The starting design is a 79-residue minibinder that lays its first strand alongside a strand of its target, a pentapeptide repeat-containing protein from Sar. All structures and outcomes here come from computation, with nothing measured in the lab.

Target: MAEGTFKKVNFKEAVLSKAYAKAADFEGADFSNAVVDRVSFDGSNLKGSIFSNAVLSGTSFVGADLTDSDFTDTYMGEFNLRELCKNPTLKGTNPVTQAPTKESAGCK

Starting binder: SNYLPIVIGNFGDDPISEEVLSHIYERLIRAGVSEELIRKFLDILSKGDEDYLEELQKLAKEIQKSAKNRPVFIVLNPN

The two are predicted to dock like this:
């Protein structure tokens, strides 16, 4: 999955455990209700992506573009949430779900 | 497409958690795979032992062939 192109791909309900997804293009991809366990999205394009109700345990977004993403009702640990909320691209509104990106993640 | 992807990386490093195994079970049941085949697959998957990778891949192919309600795509240790 690393360095691949997955624009607007339907990953609904997928199980992605310990997969390498670095520096890939997931713009508009739909991970709603997915289990995304210990995956690295580091450096990936996740603009407009959807993670509604996803399990994100141990998943990393370092250096990812999270503009207009949706993290509504996601699960991740306190450390991973704190790191997610520091991402300067965590802003905007998802064009499909209309979720406000920063608020959807539960960032203060 | 409407396929169900199941991607497991680094099989043999850390065991798959019971929670993730349960999520796989539920999805495969809904996809119409027999409980017996799912149980065999998950039993080996839970061991996390790379020595079983070939047997695990054979079971994955059987699961993909037997899924009646939704096509399933299983990838183990992708590059």
């Amino acid at each position: 999955m690393a360095e691949g192109t997955f624009k607007k791909v339907n990953f609904k309900e997928a199980v992605l455990s310990k997969a390498y997804a670095k520096a890939a293009d997931f713009e508009g991809a739909d991970f709603s209700n997915a289990v995304v366990d210990r995956v690295s999205f580091d450096g990936s394009n996740l603009k407009g992506s959807i993670f509604s109700n996803a399990v994100l345990s141990g998943t990393s977004f370092v250096g990812a573009d999270l503009t207009d993403s949706d993290f509504t009702d996601t699960y991740m640990g306190e450390f991973n949430l704190r790191e997610l909320c520091k991402n300067p691209t965590l802003k905007g509104t998802n064009p499909v779900t209309q979720a406000p990106t920063k608020e959807s993640a539960g960032c203060k | 497409s409407n396929y169900l992807p199941i991607v497991i990386g680094n099989f043999g490093d850390d065991p798959i958690s019971e929670e993730v195994l349960s999520h796989i079970y539920e999805r495969l049941i809904r996809a119409g795979v027999s409980e017996e085949l799912i149980r065999k697959f998950l039993d080996i998957l839970s061991k996390g032992d790379e020595d079983y990778l070939e047997e695990l891949q054979k079971l994955a192919k059987e699961i993909q062939k037997s899924a009646k309600n939704r096509p399933v795509f299983i990838v183990l240790n992708p590059n």

The binder's P5, V7 and G9 form backbone hydrogen bonds with target V15 and S17. Its first helix covers target V15 and V35, and its R27, R30 and R70 gather around target E13. Below, residues belong to the binder unless marked as the target's, and each mutant is built on the best design so far, called the reference.

## Mutant 1

V7->I alters a strand residue resting on target L16, N10->G a loop residue whose backbone bonds to target K18, and Q64->E a helix position off the interface. The mutant ranks better and becomes the reference. I7 and G10 keep the old contacts, while R27 now also leans on target V15. Isoleucine may fill the hydrophobic space better, and glycine may ease the turn, but their effects can't be separated.

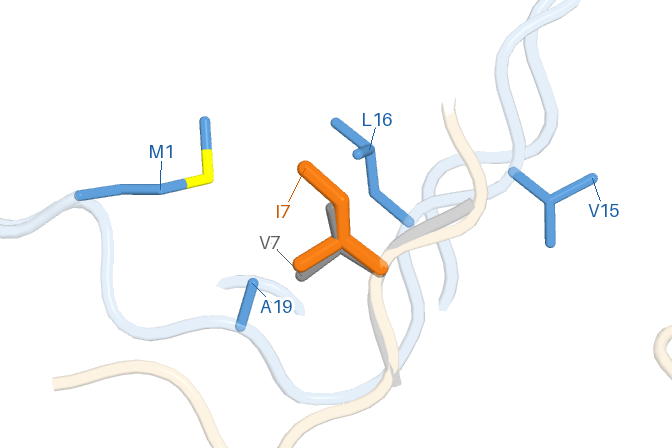
V7->I, with the old side chain gray, the new one orange, and target M1, V15, L16 and A19 blue. In every panel, a dashed line is a polar contact in that particular model; the text counts only contacts that most of the models share.

## Mutant 2

I6->Y, R70->Q and N79->S replace a hydrophobic contact with target V15, a salt bridge to target E13, and a terminal residue backbone-bonded to target M1. Predicted binding is sharply reduced. The binder has no reliable placement, so the loss of R70's charge is only one possible cause.

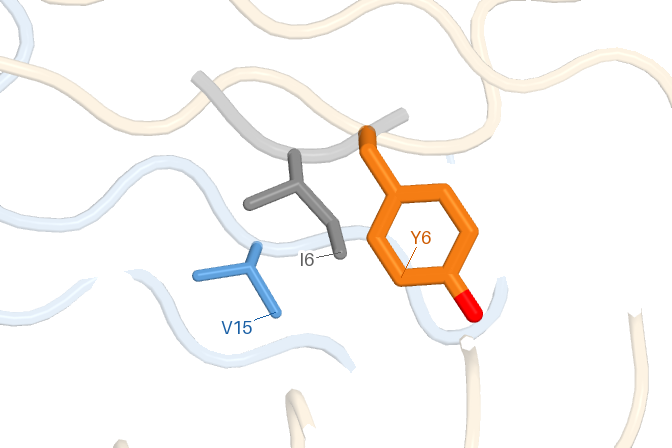
I6->Y beside target V15.

## Mutant 3

G9->F and D14->S change residues whose backbones bond to target S17 and K18, respectively. R27->S shortens the helix arginine that hydrogen-bonds to the backbone of target E13 and N33. This ranks far worse. F9 lies against target K18 and A19, and S14 bonds to target K18 and R38, but S27 only grazes target E13. Losing the arginine's bonds probably outweighs the gains.

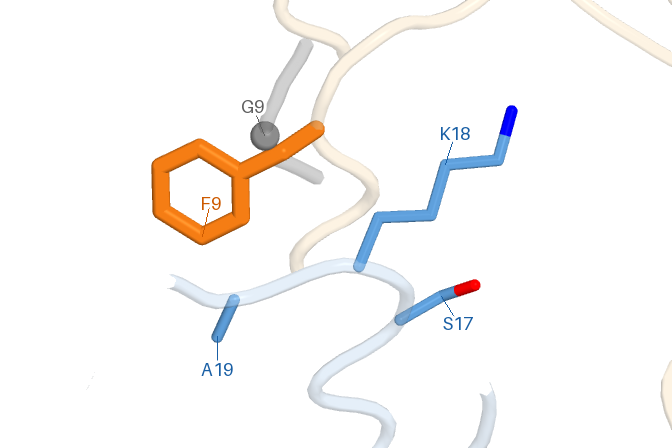
G9->F with target S17, K18 and A19.

## Mutant 4

L4->F enlarges a strand residue touching target E13, while R27->A trims the arginine reaching the same target loop. The pair is predicted to diminish binding greatly. F4 spreads onto target A14, but A27 holds nothing and I24 leaves target V15, suggesting that the arginine helps seat the helix.

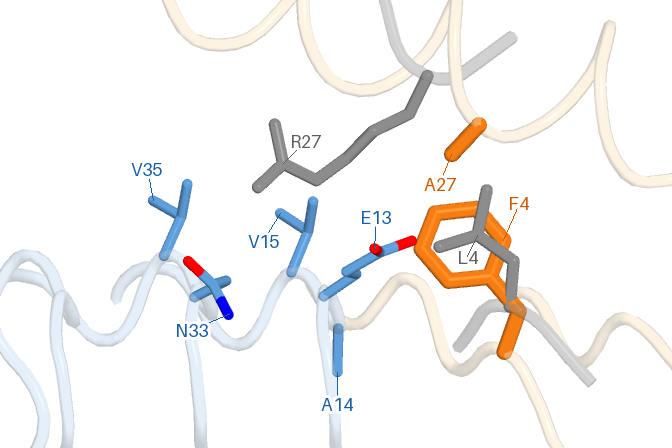
R27->A and L4->F with target E13, A14, V15, N33 and V35.

## Mutant 5

P5->S replaces the strand proline lying on target A14, and D14->T changes the loop beside target K18. Predicted binding is essentially unchanged, and the reference stays. S5 touches target F11, and T14 adds a side-chain bond to target K18. Both keep their backbone bonds, which may explain the tolerance.

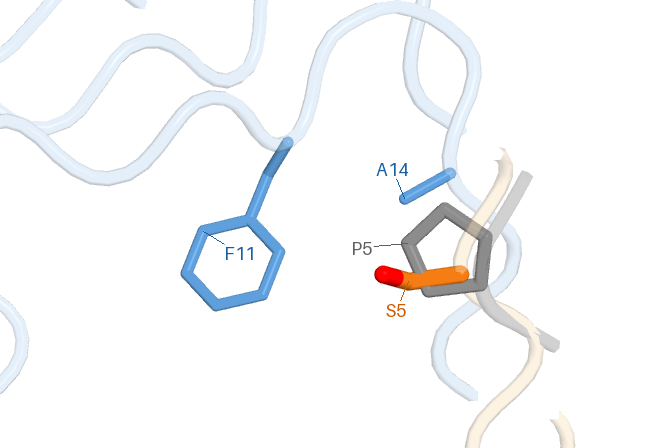
P5->S near target F11 and A14.

## Mutant 6

P5->H, R27->F and N79->V alter residues that meet target A14, E13 and M1, respectively. The result ranks far worse. H5 reaches target F11, and V79 lets go of target M1. F27 still covers target E13 and V15, but its ring cannot donate hydrogen bonds, so bulk alone seems insufficient here.

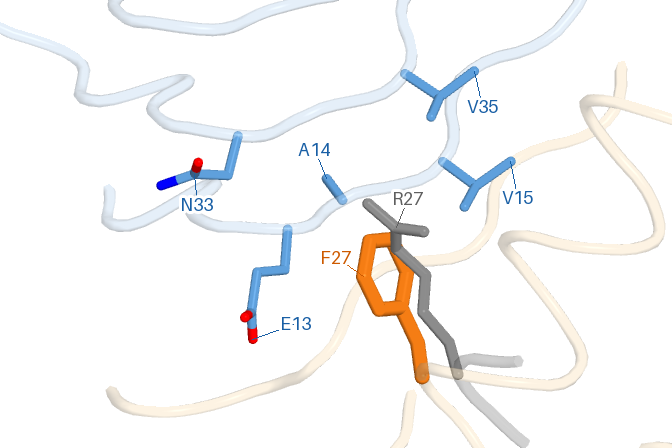
R27->F among target E13, A14, V15, N33 and V35.

## Mutant 7

P5->I swaps the proline on target A14, and S17->Y enlarges a loop serine that just brushes target R38. Predicted binding is improved, and both swaps join the reference. I5 sits against target F11 with its backbone bond intact, while Y17 rests on target R38. Isoleucine suits a hydrophobic neighbor, and aromatic rings pair well with arginine, so either or both could be helping.

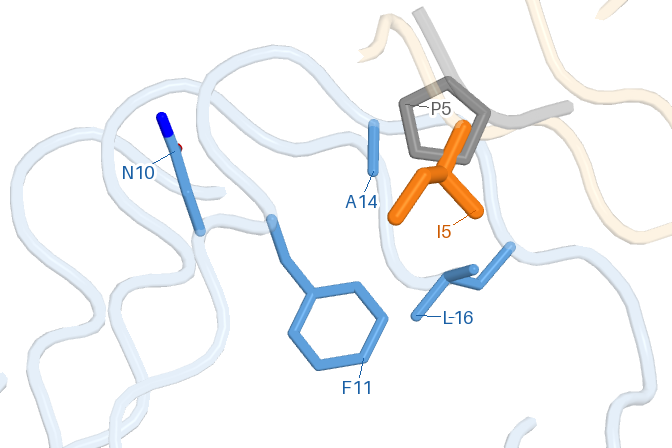
P5->I with target N10, F11, A14 and L16.

## Mutant 8

S1->D changes the terminus, which grazes target N10. R70->K replaces the loop arginine that bonds to the backbone of target K12 and pairs with target E13. The mutant ranks worse. D1 and Y3 gain bonds to target N10, but K70 scarcely reaches target E13. Positive charge apparently isn't enough without arginine's longer reach and forked tip.

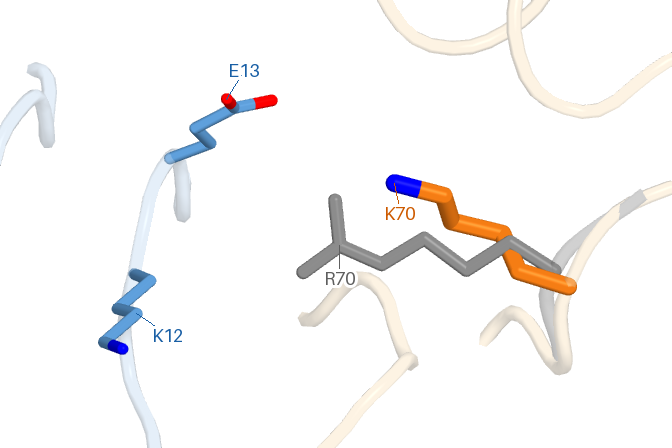
R70->K beside target K12 and E13.

## Mutant 9

N2->S and L4->I change residues in glancing contact with target N10 and E13, and Y17->L replaces the ring on target R38. Together they reduce predicted binding. L17 still meets target R38, but I4 has no lasting contact and R70 loses its bond to target K12. Leucine may be a poorer partner for arginine than a flat ring is.

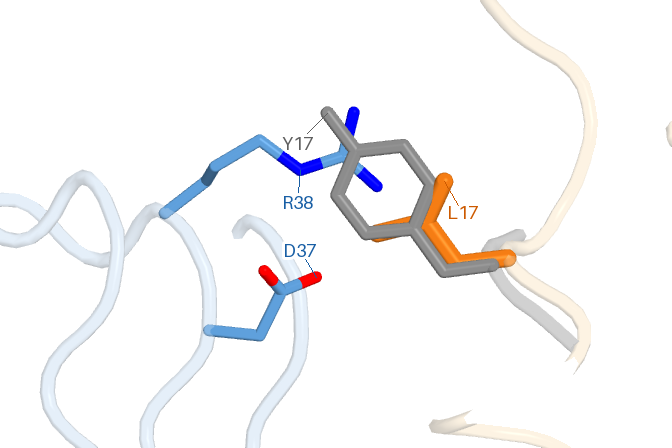
Y17->L with target D37 and R38.

## Mutant 10

R27->Y and R70->H put rings in place of both arginines that hold target E13. Predicted binding drops steeply. No dependable bound arrangement emerges, plausibly because neither ring reproduces arginine's charge and hydrogen bonding.

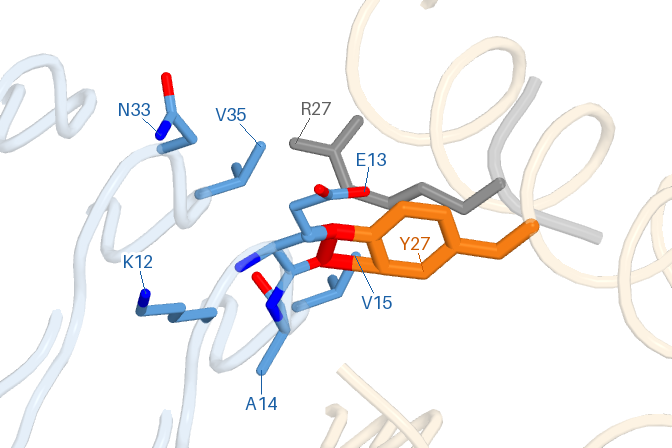
R27->Y with target K12, E13, A14, V15, N33 and V35.

## Mutant 11

D14->E lengthens the loop residue backbone-bonded to target K18, and Y52->L changes one with no stable target contact. The ranking is about level, so neither is kept. E14 adds a salt bridge to target R38, which may be worth little in competition with water.

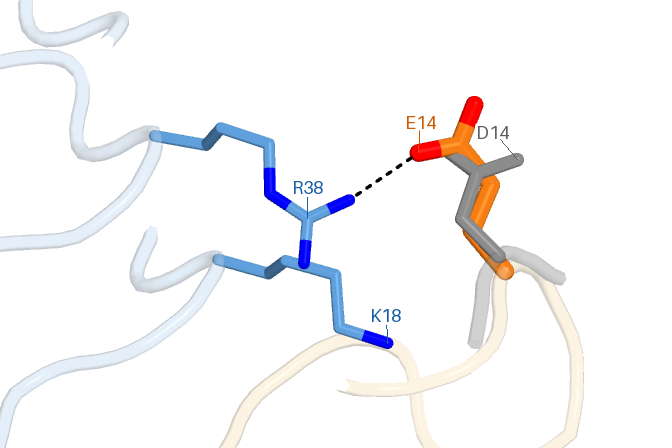
D14->E near target K18 and R38.

## Mutant 12

P15->E changes a loop proline skimming target R38, V20->H a helix residue against target D37, and R27->D the arginine bonded to target E13 and N33. This ranks far worse. The binder's position becomes uncertain, but a reasonable guess is that aspartate both forfeits those bonds and repels target E13.

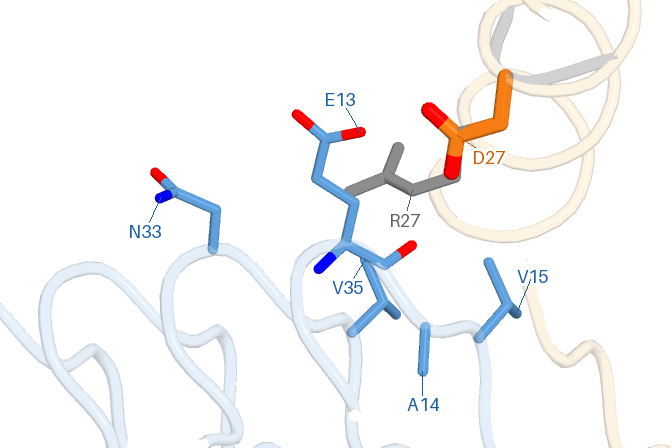
R27->D, overlaid on the reference's pose, with target E13, A14, V15, N33 and V35.

## Mutant 13

I6->F enlarges the strand residue on target V15, and P15->T replaces the proline near target R38. Predicted binding holds steady, and the reference stands. F6 keeps the contact, T15 remains peripheral, and L4 settles against target E13. Since a ring fits at position 6, mutant 2 probably suffered from tyrosine's hydroxyl or from its other swaps.

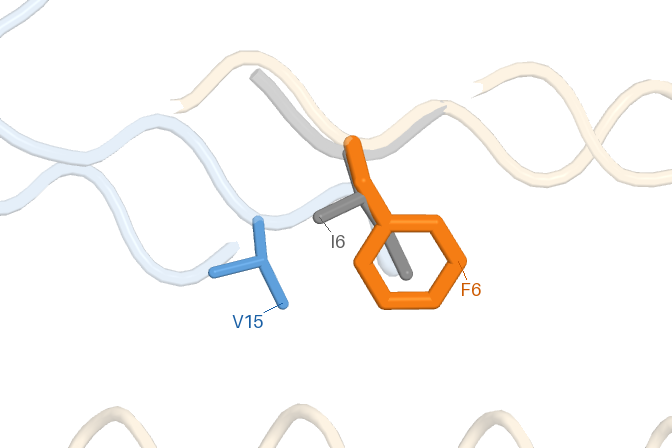
I6->F beside target V15.

## Mutant 14

I7->S shrinks the strand residue now nestled against target M1 and L16, while H23->M changes the helix contact with target V35. The swaps are predicted to diminish binding. M23 still meets target V35, but S7 retains only its backbone bonds. V20 also slips off target D37, and R27 off target V15. Lost hydrophobic packing at position 7 is the likelier cause.

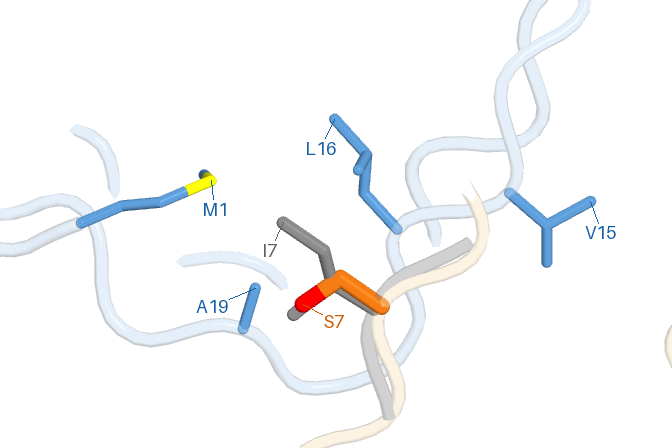
I7->S with target M1, V15, L16 and A19.

## Mutant 15

Y17->D replaces the ring on target R38, and V20->F enlarges the valine on target D37. This combination ranks worse. F20 reaches target V15, S17 and V35, and D14 pairs with target R38, but D17 finds no steady partner despite its charge. The missing tyrosine may be responsible, though F20's bulk could contribute.

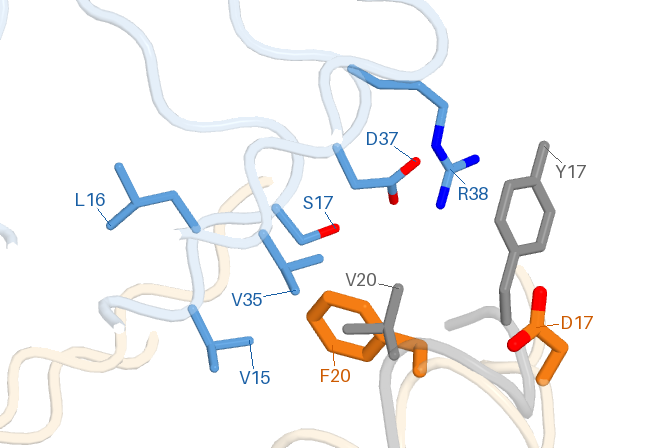
V20->F and Y17->D with target V15, S17, V35, D37 and R38.

## Mutant 16

I5->V trims the side chain on target F11, and R70->N shortens the one holding target K12 and E13. Predicted binding is greatly reduced. V5 preserves its contacts, whereas N70 disengages and R27 comes away from target V15. That points to the loss of R70 as the main cost.

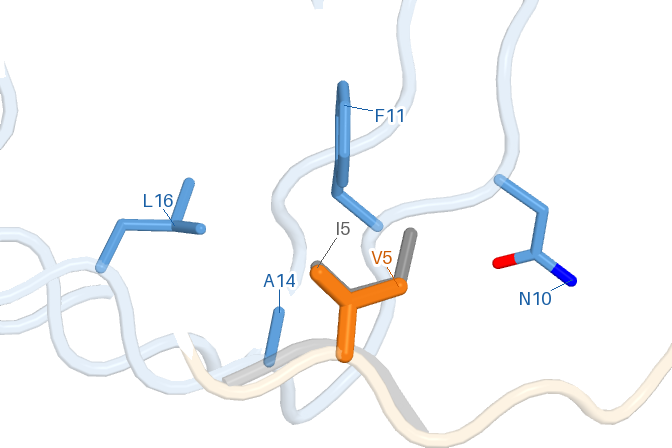
I5->V with target N10, F11, A14 and L16.

## What the predictions favor

The best design is mutant 7, which ranks better than the start and carries P5->I, V7->I, N10->G, S17->Y and Q64->E.

Final binder: SNYLIIIIGGFGDDPIYEEVLSHIYERLIRAGVSEELIRKFLDILSKGDEDYLEELQKLAKEIEKSAKNRPVFIVLNPN

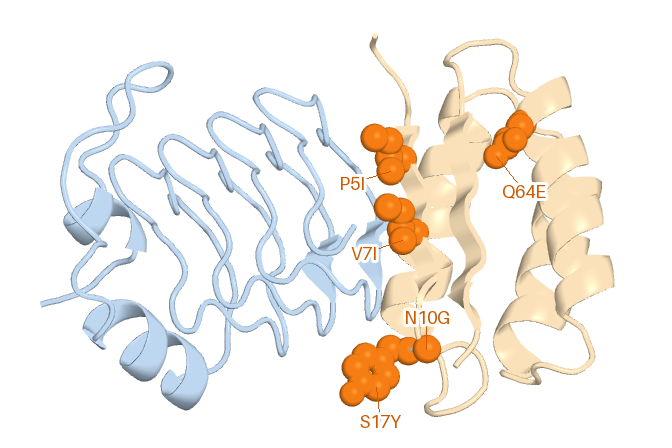
The final complex, with the target pale blue, the binder pale orange, and side chains that differ from the start as orange spheres.

The predictions favor a binder strand that pairs with the backbone of target V15 and S17 and carries hydrophobic side chains: I5 on target F11, isoleucine or phenylalanine at position 6 on target V15, and I7 on target M1 and L16. Alongside it, V20, H23 and I24 cover target D37, V35 and V15, and tyrosine appears to be the best of the residues tried at position 17, facing target R38.

Above all, they favor arginine at positions 27 and 70, bonding to the target backbone around its acidic E13. Every mutant lacking either ranks worse, usually far worse, although each also carries other swaps. Position 14 is more forgiving, accepting threonine or glutamate. The changes to avoid are replacing either arginine, even with lysine at 70, and putting small polar residues at 7 or 17.